# Editing a minibinder against chorismate mutase

The target is a chorismate mutase from Parachlamydiaceae, an enzyme of the pathway that makes phenylalanine and tyrosine. The sequence used here may be a single domain of the protein.

Target sequence: MDRINNEILSLLTERTAYVKRAGDLKSRTTKIADDRQRVSDQEKKIIDKSIELELPTEISIPAFRAIMETSIKFQQGYIDQLTFQ

Starting binder, 66 residues: SRRERHDRAAEIGKTIKRAMPHASPSEQENALRSAVLAAMGGEFESEEELQQILDEVFLDVIAPDA

Predicted complex (target, then binder):
């Protein structure tokens, strides 16, 4: 169990690298961290992949909603830091 | 046109995404820039336009979910 949890954390670390870089780029444009269309599109992908992998959506949907919501908040804070410099 | 340059860079971005599924964001950005310059060098009106288009392609094509 510890091995699997550590692998999940490692994948979240990789995902967060993209979130940080996207935040850096959004700070140089007029884009904001919260993009409702992107969130909706990603949720559709998570549902489809969950079905393919036979992962119950009762697990995947709330888990990825949490990941997306915290990533958006983190990214917006990151954008705000860069904008004040 | 600027739209045409964007669309061509976006096609290159799709290729980078498919070719480098395990690369870091930095590696994908470096590859994107190199490929766009090789294919389209000199077509951009400024370095600012080039960088703006590369940023747009990263956000919209390479990492649309981020």
């Amino acid at each position: 169990m510890d091995r699997i949890n550590n692998e999940i954390l490692s994948l979240l670390t990789e995902r967060t690298a993209y979130v940080k870089r996207a935040g850096d780029l959004k700070s140089r444009t007029t884009k904001i961290a919260d993009d409702r269309q992107r969130v909706s599109d990603q949720e559709k992908k998570i549902i489809d992949k969950s079905i393919e992998l036979e992962l119950p959506t009762e697990i995947s949907i709330p888990a990825f909603r949490a990941i997306m919501e915290t990533s958006i908040k983190f990214q917006q804070g990151y954008i705000d830091q860069l904008t004040f410099q | 046109s600027r739209r045409e340059r964007h669309d061509r860079a976006a096609e290159i971005g799709k290729t980078i995404k498919r070719a480098m599924p395990h690369a870091s964001p930095s590696e994908q950005e470096n590859a994107l820039r190199s490929a766009v310059l090789a294919a389209m060098g000199g077509e951009f009106e400024s370095e600012e336009e080039l960088q703006q288009i590369l940023d747009e392609v990263f956000l919209d094509v390479i990492a649309p979910d981020a």

The binding site is mostly helical. Along one target helix, Ala17, Tyr18, Val19, Ala22 and Leu25 offer nonpolar surface. Among and around them are positively charged residues, including Arg15, Arg21, Lys26, Lys31, Arg38 and Lys45, and the polar Gln42 and Gln75. The minibinder meets this site with its second and third helices, the loop before helix 2 and its C-terminal tail.

Nothing here is measured in a lab: the structures and the effect of each edit are computed predictions. Each candidate is made from the best design so far, called the parent sequence, and is compared with it.

## 1. A35S

Binder Ala35 sits in helix 2 and has no lasting contact with the target. After A35S, the predicted affinity for the target is about the same. Serine makes no steady contact either, so the added hydroxyl probably has nothing on the target to act on. The edit is not kept.

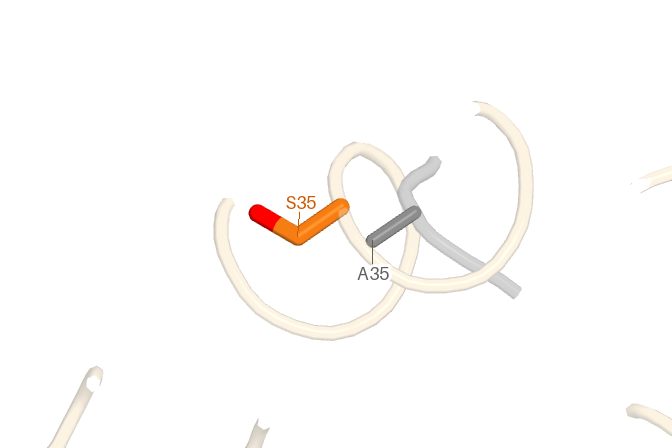
A35S, with the old side chain in gray and the new one in orange; target residues, blue in these close-ups, are too distant to appear here. These views use one predicted model apiece and draw its polar contacts as dashes; some don't hold up in repeat predictions, and the text doesn't count them.

## 2. E29P

Binder Glu29, in helix 2, lies against target Arg21 and forms a salt bridge with it. If E29P is engineered into this binder, the target is expected to find it a looser partner. The candidate has no reliable bound structure to inspect. Proline removes the charge and cannot donate a backbone hydrogen bond, so it may disturb the helix as well as the contact. Glu29 stays.

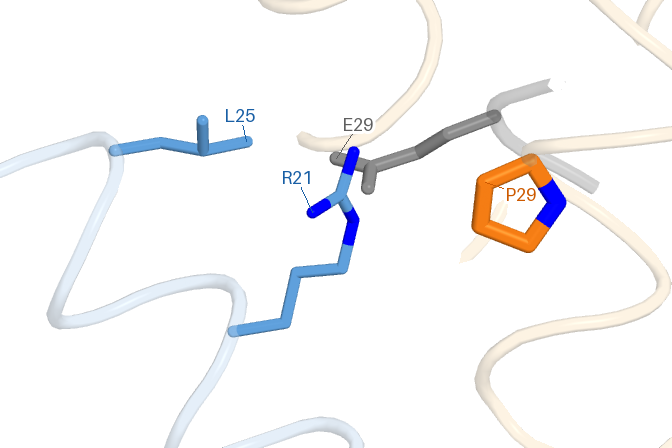
E29P beside target Arg21 and Leu25.

## 3. D65G

In the binder's tail, Asp65 rests on target Gln42 and pairs with the charge of Lys45. What happens to predicted binding with D65G is that it more or less stays put. Glycine only grazes target Arg15, Arg38 and Gln42, while the backbone hydrogen bond from binder Pro64 moves from Arg38 to Gln42. Aspartate's contacts seem to be worth little, or to be easily replaced. The parent sequence is unchanged.

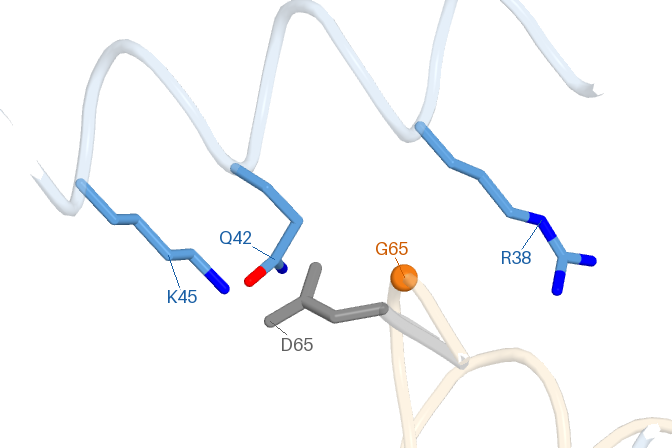
D65G with target Arg38, Gln42 and Lys45.

## 4. D60W

Binder Asp60, in helix 3, forms salt bridges with target Lys31 and Arg38. The D60W variant's modelled grip on the target is no tighter or looser than before. Tryptophan loses those bridges and finds no stable partner of its own. Surface salt bridges often add little, because water already satisfies the charges well, and that may be the case here. Asp60 remains.

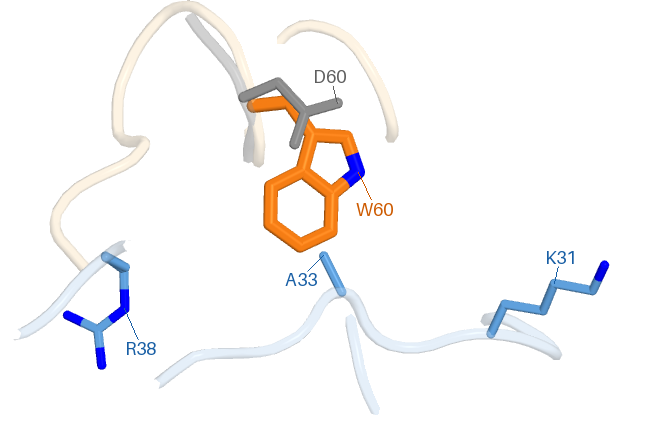
D60W near target Lys31, Ala33 and Arg38.

## 5. F58A

From helix 3, binder Phe58 presses against target Tyr18, Arg21 and Leu25. With F58A, computed binding comes out weaker than for the parent sequence. The binder can no longer be placed on the target with confidence. Alanine's methyl group probably cannot cover the surface that the aromatic ring spans, and Phe58 is retained.

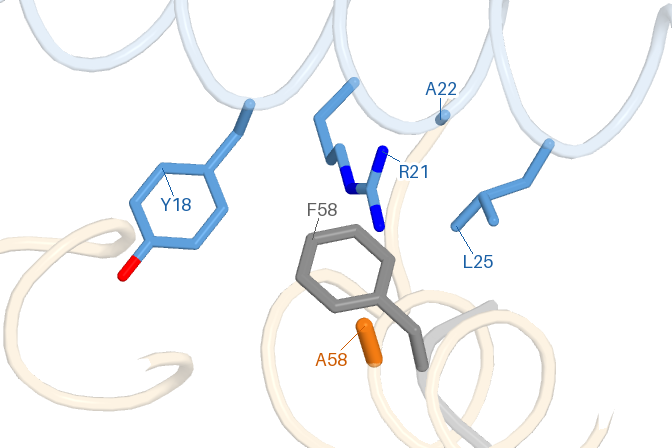
F58A among target Tyr18, Arg21, Ala22 and Leu25.

## 6. E29K

This edit reverses the charge of binder Glu29, the salt-bridge partner of target Arg21. After E29K, the predicted affinity is lower. No dependable binding arrangement emerges, but a likely cause is repulsion between the positive lysine and the arginine facing it. The edit is dropped.

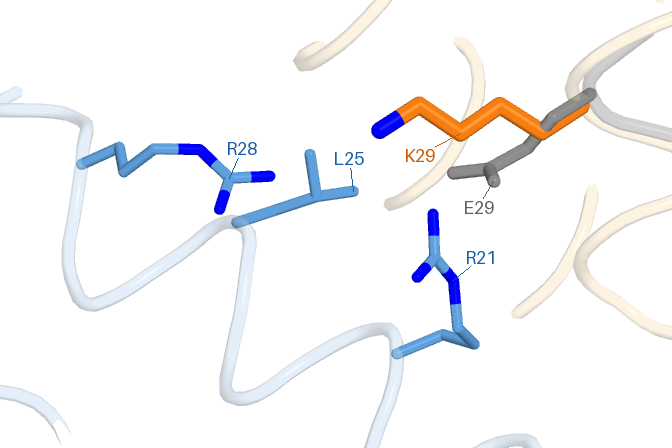
E29K with target Arg21, Leu25 and Arg28.

## 7. A66V

The binder ends in Ala66, which touches target Tyr18 and Val19 while its backbone hydrogen bonds to Lys26 and Gln75. If A66V is built in, the target is predicted to find the binder an essentially unchanged partner.

Valine preserves all of those contacts, which suggests there is room for a small branched side chain. Nearby, target Arg38 loses its links to binder Asp60 and Pro64 and takes a hydrogen bond from the backbone of Asp65 instead. The parent sequence keeps alanine.

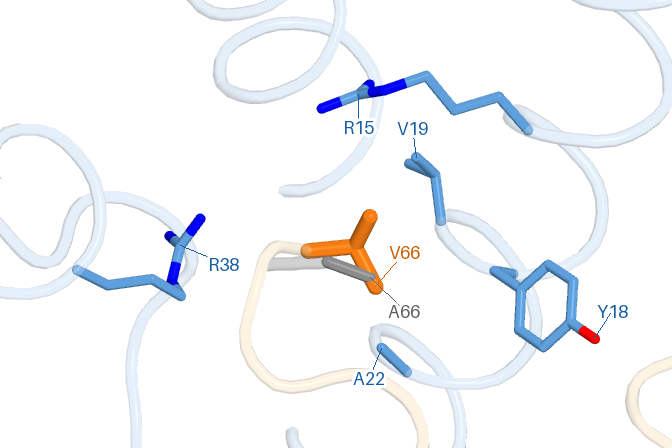
A66V surrounded by target Arg15, Tyr18, Val19, Ala22 and Arg38.

## 8. E29L

Here an uncharged side chain replaces binder Glu29, which both leans on target Arg21 and pairs with its charge. What happens to modelled binding with E29L is that it holds about level.

Leucine still lies against Arg21, though it cannot form a salt bridge, and the bridge between binder Asp65 and target Lys45 also disappears. Arginine has a hydrocarbon stem and a flat face that nonpolar groups can cover, so packing appears to be enough at this position. With no clear gain, the edit is left behind.

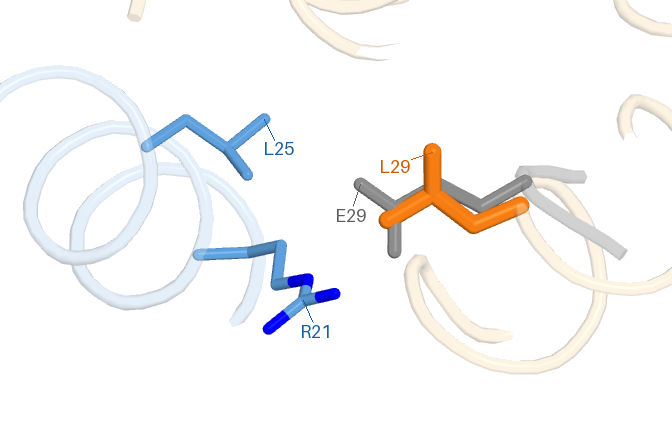
E29L next to target Arg21 and Leu25.

## 9. A66Q

Glutamine replaces binder Ala66, the terminal residue that contacts target Tyr18 and Val19 and bonds through its backbone to Lys26 and Gln75. The A66Q variant's predicted grip is looser than before. Its position on the target is uncertain. Since alanine and valine are both accepted, glutamine may be too long or too polar for this nonpolar spot. Ala66 stays.

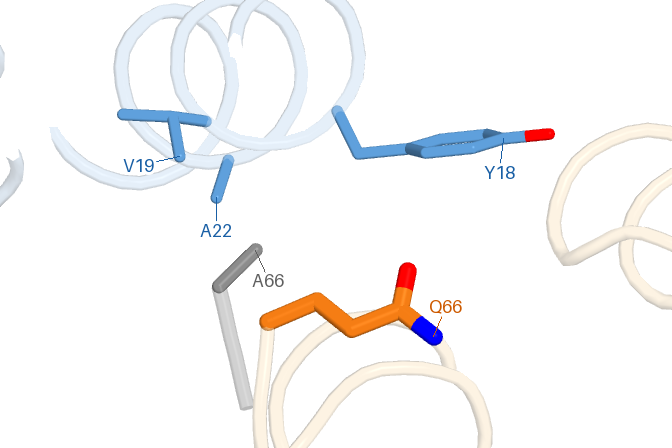
A66Q with target Tyr18, Val19 and Ala22.

## 10. Q28A

Binder Gln28, in helix 2, sits against target Tyr18 and hydrogen bonds to it. With Q28A, predicted binding comes out far stronger than for the parent sequence.

Alanine makes only a glancing contact with Tyr18, but the backbone of binder Ser24 gains a hydrogen bond to that tyrosine. One reading is that the smaller side chain lets the preceding loop settle better around the ring, and that the hydrogen bond from glutamine does not repay its bulk. Q28A is carried forward.

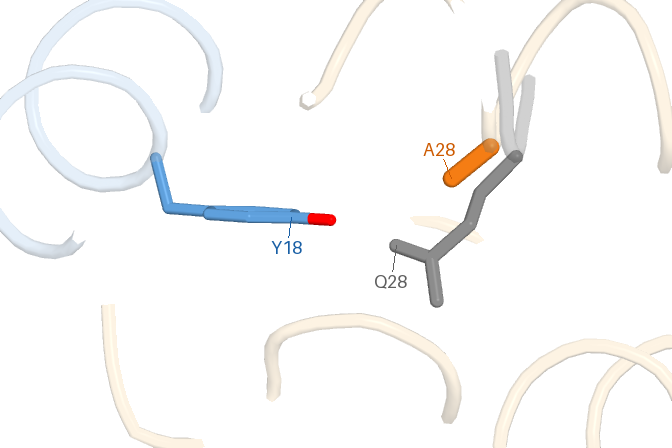
Q28A beside target Tyr18.

## 11. R8E

Binder Arg8 is in helix 1 and makes no persistent contact with the target. After R8E, the computed affinity is about the same. Glutamate does not engage the target either. A negative charge might seem suited to such a positive site, but this one is probably too far away to matter. The edit is not adopted.

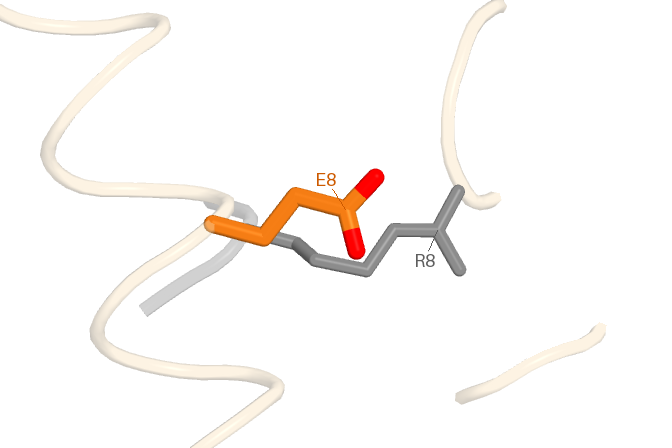
R8E, with no target residue near enough to be drawn.

## 12. K17P

Binder Lys17, also in helix 1, likewise has no regular partner on the target. If K17P is engineered into this binder, the target is expected to find it a tighter partner.

Proline makes no steady contact itself, but binder His22, in the following loop, gains a hydrogen bond to target Glu14. Proline may reshape the end of the helix and so reposition the loop, although the contacts alone do not establish this. K17P joins Q28A in the parent sequence.

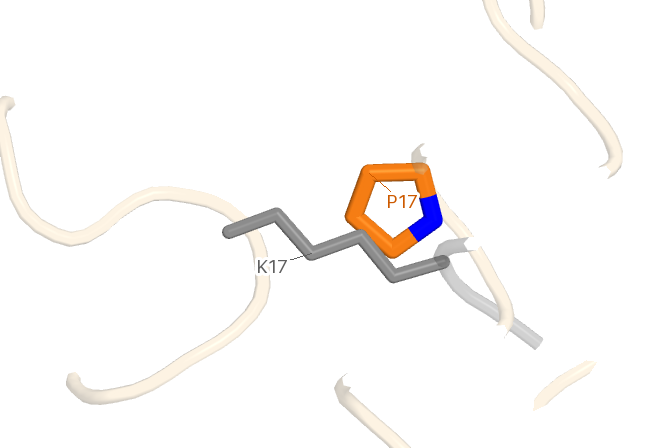
K17P, with no target residue within drawing distance.

## 13. D65F

In the current parent sequence, Asp65 of the binder's tail touches target Gln42 and hydrogen bonds to it. What happens to predicted binding with D65F is that it goes up.

Phenylalanine gives up the hydrogen bond but packs against target Arg15 and Tyr18 as well as Gln42. Aromatic rings sit well against both arginine and tyrosine, and the broader contact probably outweighs the lost polar one. D65F is carried forward with K17P/Q28A.

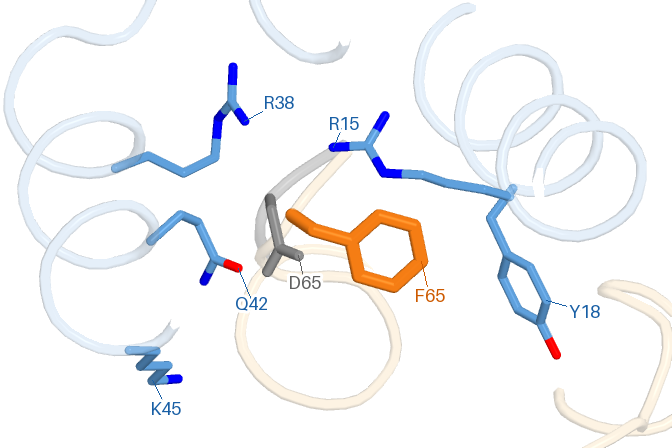
D65F among target Arg15, Tyr18, Arg38, Gln42 and Lys45.

## 14. L59S

Binder Leu59, in helix 3, nestles against target Ala22, Leu25 and Lys26. The L59S variant's modelled grip on the target is far looser than before.

Serine only brushes target Ala22, Lys31 and Arg38. The binder's tail suffers too: Phe65 leaves target Gln42, and Ala66 loses its contact with Val19 and its backbone hydrogen bond to Lys26. Leucine appears both to cover a nonpolar patch and to help hold the tail in place, so it stays.

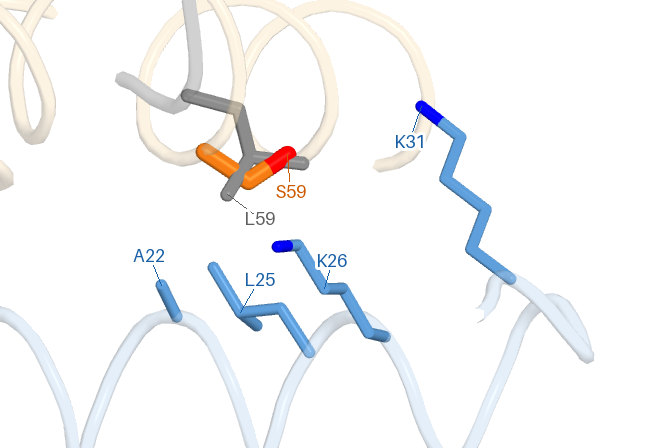
L59S with target Ala22, Leu25, Lys26 and Lys31.

## 15. P25F

At the start of helix 2, binder Pro25 fits against target Ala17, Tyr18 and Arg21. With P25F, predicted binding comes out far weaker than for the parent sequence. There is no trustworthy bound structure to show why. Phenylalanine may be too large for the space, and the helix also loses a residue well suited to its first turn. Pro25 is retained.

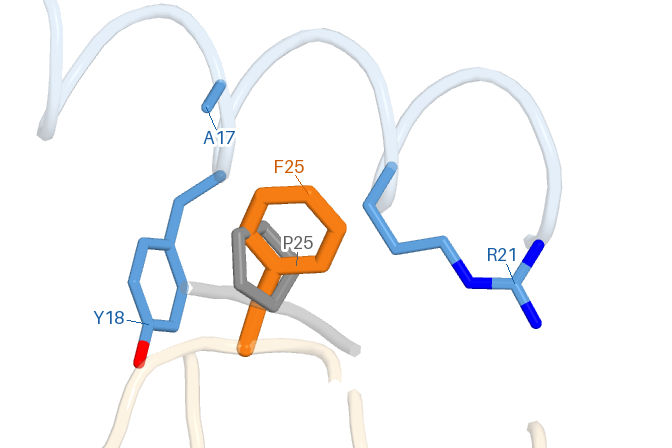
P25F beside target Ala17, Tyr18 and Arg21.

## 16. F65L

Leucine replaces binder Phe65, whose ring contacts target Arg15, Tyr18 and Gln42. After F65L, the predicted affinity for the target is lower.

Leucine has just a faint contact with target Lys45. Binder Ala28 and Ala63 lose their packing against target Tyr18, and binder Ala66 shifts from Val19 to Tyr18. Being hydrophobic does not seem sufficient here, so the reach and flat shape of the ring probably matter. Phe65 remains.

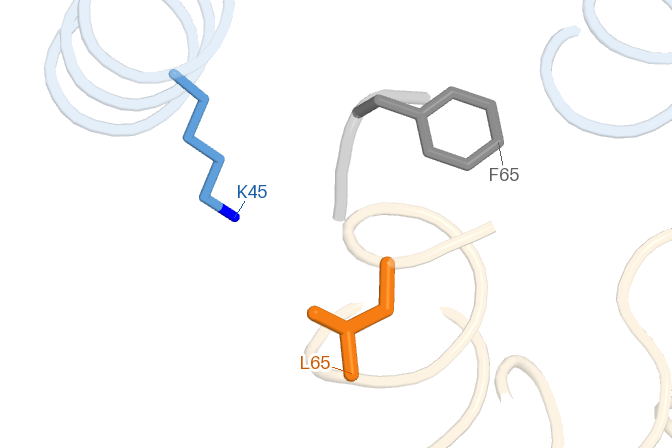
F65L near target Lys45, with the old binder laid onto the new pose.

## 17. A28Q

Binder Ala28 rests against target Tyr18 in the current parent sequence, and this edit restores the original glutamine. If A28Q is introduced, the target is predicted to find the binder a looser partner.

Glutamine also packs against Tyr18, this time without a hydrogen bond, and the contacts do not explain the drop. The result does agree with the earlier swap at this position, suggesting that the smaller residue fits better with or without K17P/D65F. Ala28 stays.

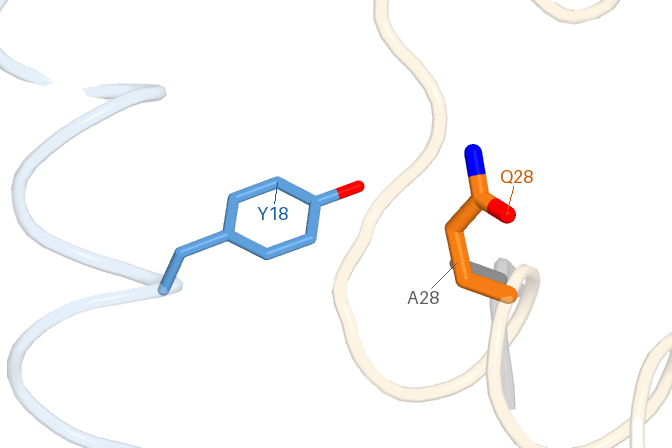
A28Q next to target Tyr18.

## 18. E29D

Binder Glu29 still lies along target Arg21 and forms a salt bridge with it. Aspartate offers the same charge on a side chain one carbon shorter. What happens to computed binding with E29D is that it goes down.

Aspartate keeps the salt bridge but loses the packing. Leucine, in an earlier parent sequence, does the reverse at no clear cost, which suggests that covering Arg21 matters more than pairing with its charge. The edit is not kept.

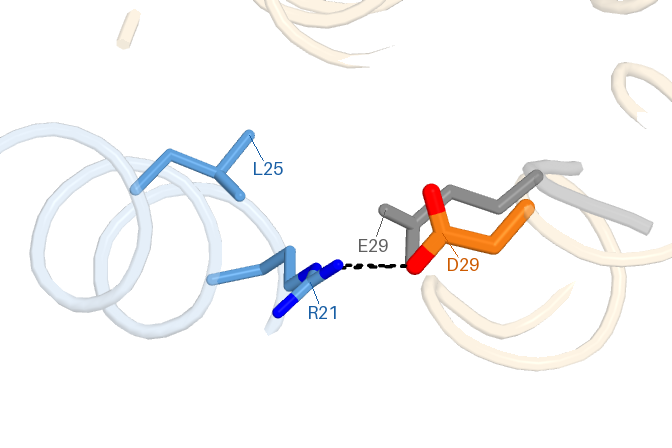
E29D with target Arg21 and Leu25.

## The best design and what this target wants

The best design is K17P/Q28A/D65F. It is predicted to bind far more strongly than the starting binder, and its interface is modelled with confidence.

Final sequence: SRRERHDRAAEIGKTIPRAMPHASPSEAENALRSAVLAAMGGEFESEEELQQILDEVFLDVIAPFA

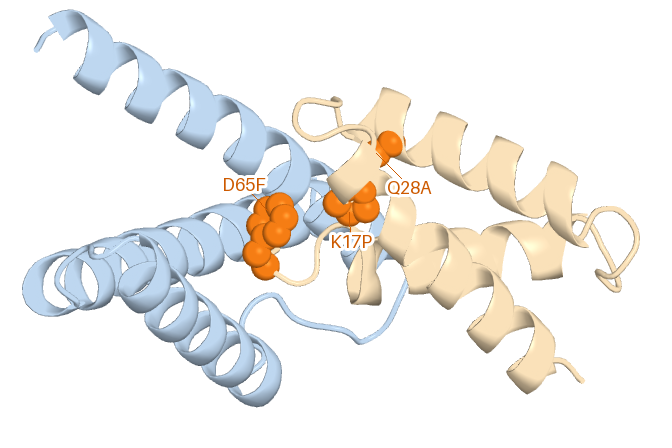
The whole final complex, with the target in pale blue, the binder in pale orange and the side chains of K17P/Q28A/D65F as orange spheres.

The predictions favor close packing around target Tyr18 and along its helix. Binder Pro25, Phe58 and Leu59 appear to carry that interface, with a compact ring at 25, an aromatic ring at 58 and a sizeable nonpolar side chain at 59. Phenylalanine at binder position 65 extends the packing to target Arg15 and Gln42, which leucine does not manage.

Small side chains are favored at binder position 28, where alanine beats glutamine, and at 66, where alanine or valine serves. Position 29 does best with glutamate or leucine, both able to lie along target Arg21. Proline at 17 seems to help indirectly, through the binder loop from His22 to Ser24 that hydrogen bonds to target Glu14 and Tyr18.

The predictions argue against shrinking binder residues 58 or 59, placing a bulky ring at 25, using glutamine at 28 or 66, and putting proline, lysine or aspartate at 29. Despite the site's positive charge, the salt bridges from binder positions 60 and 65 look dispensable, and the modelled interface rewards a close fit more than charge pairing.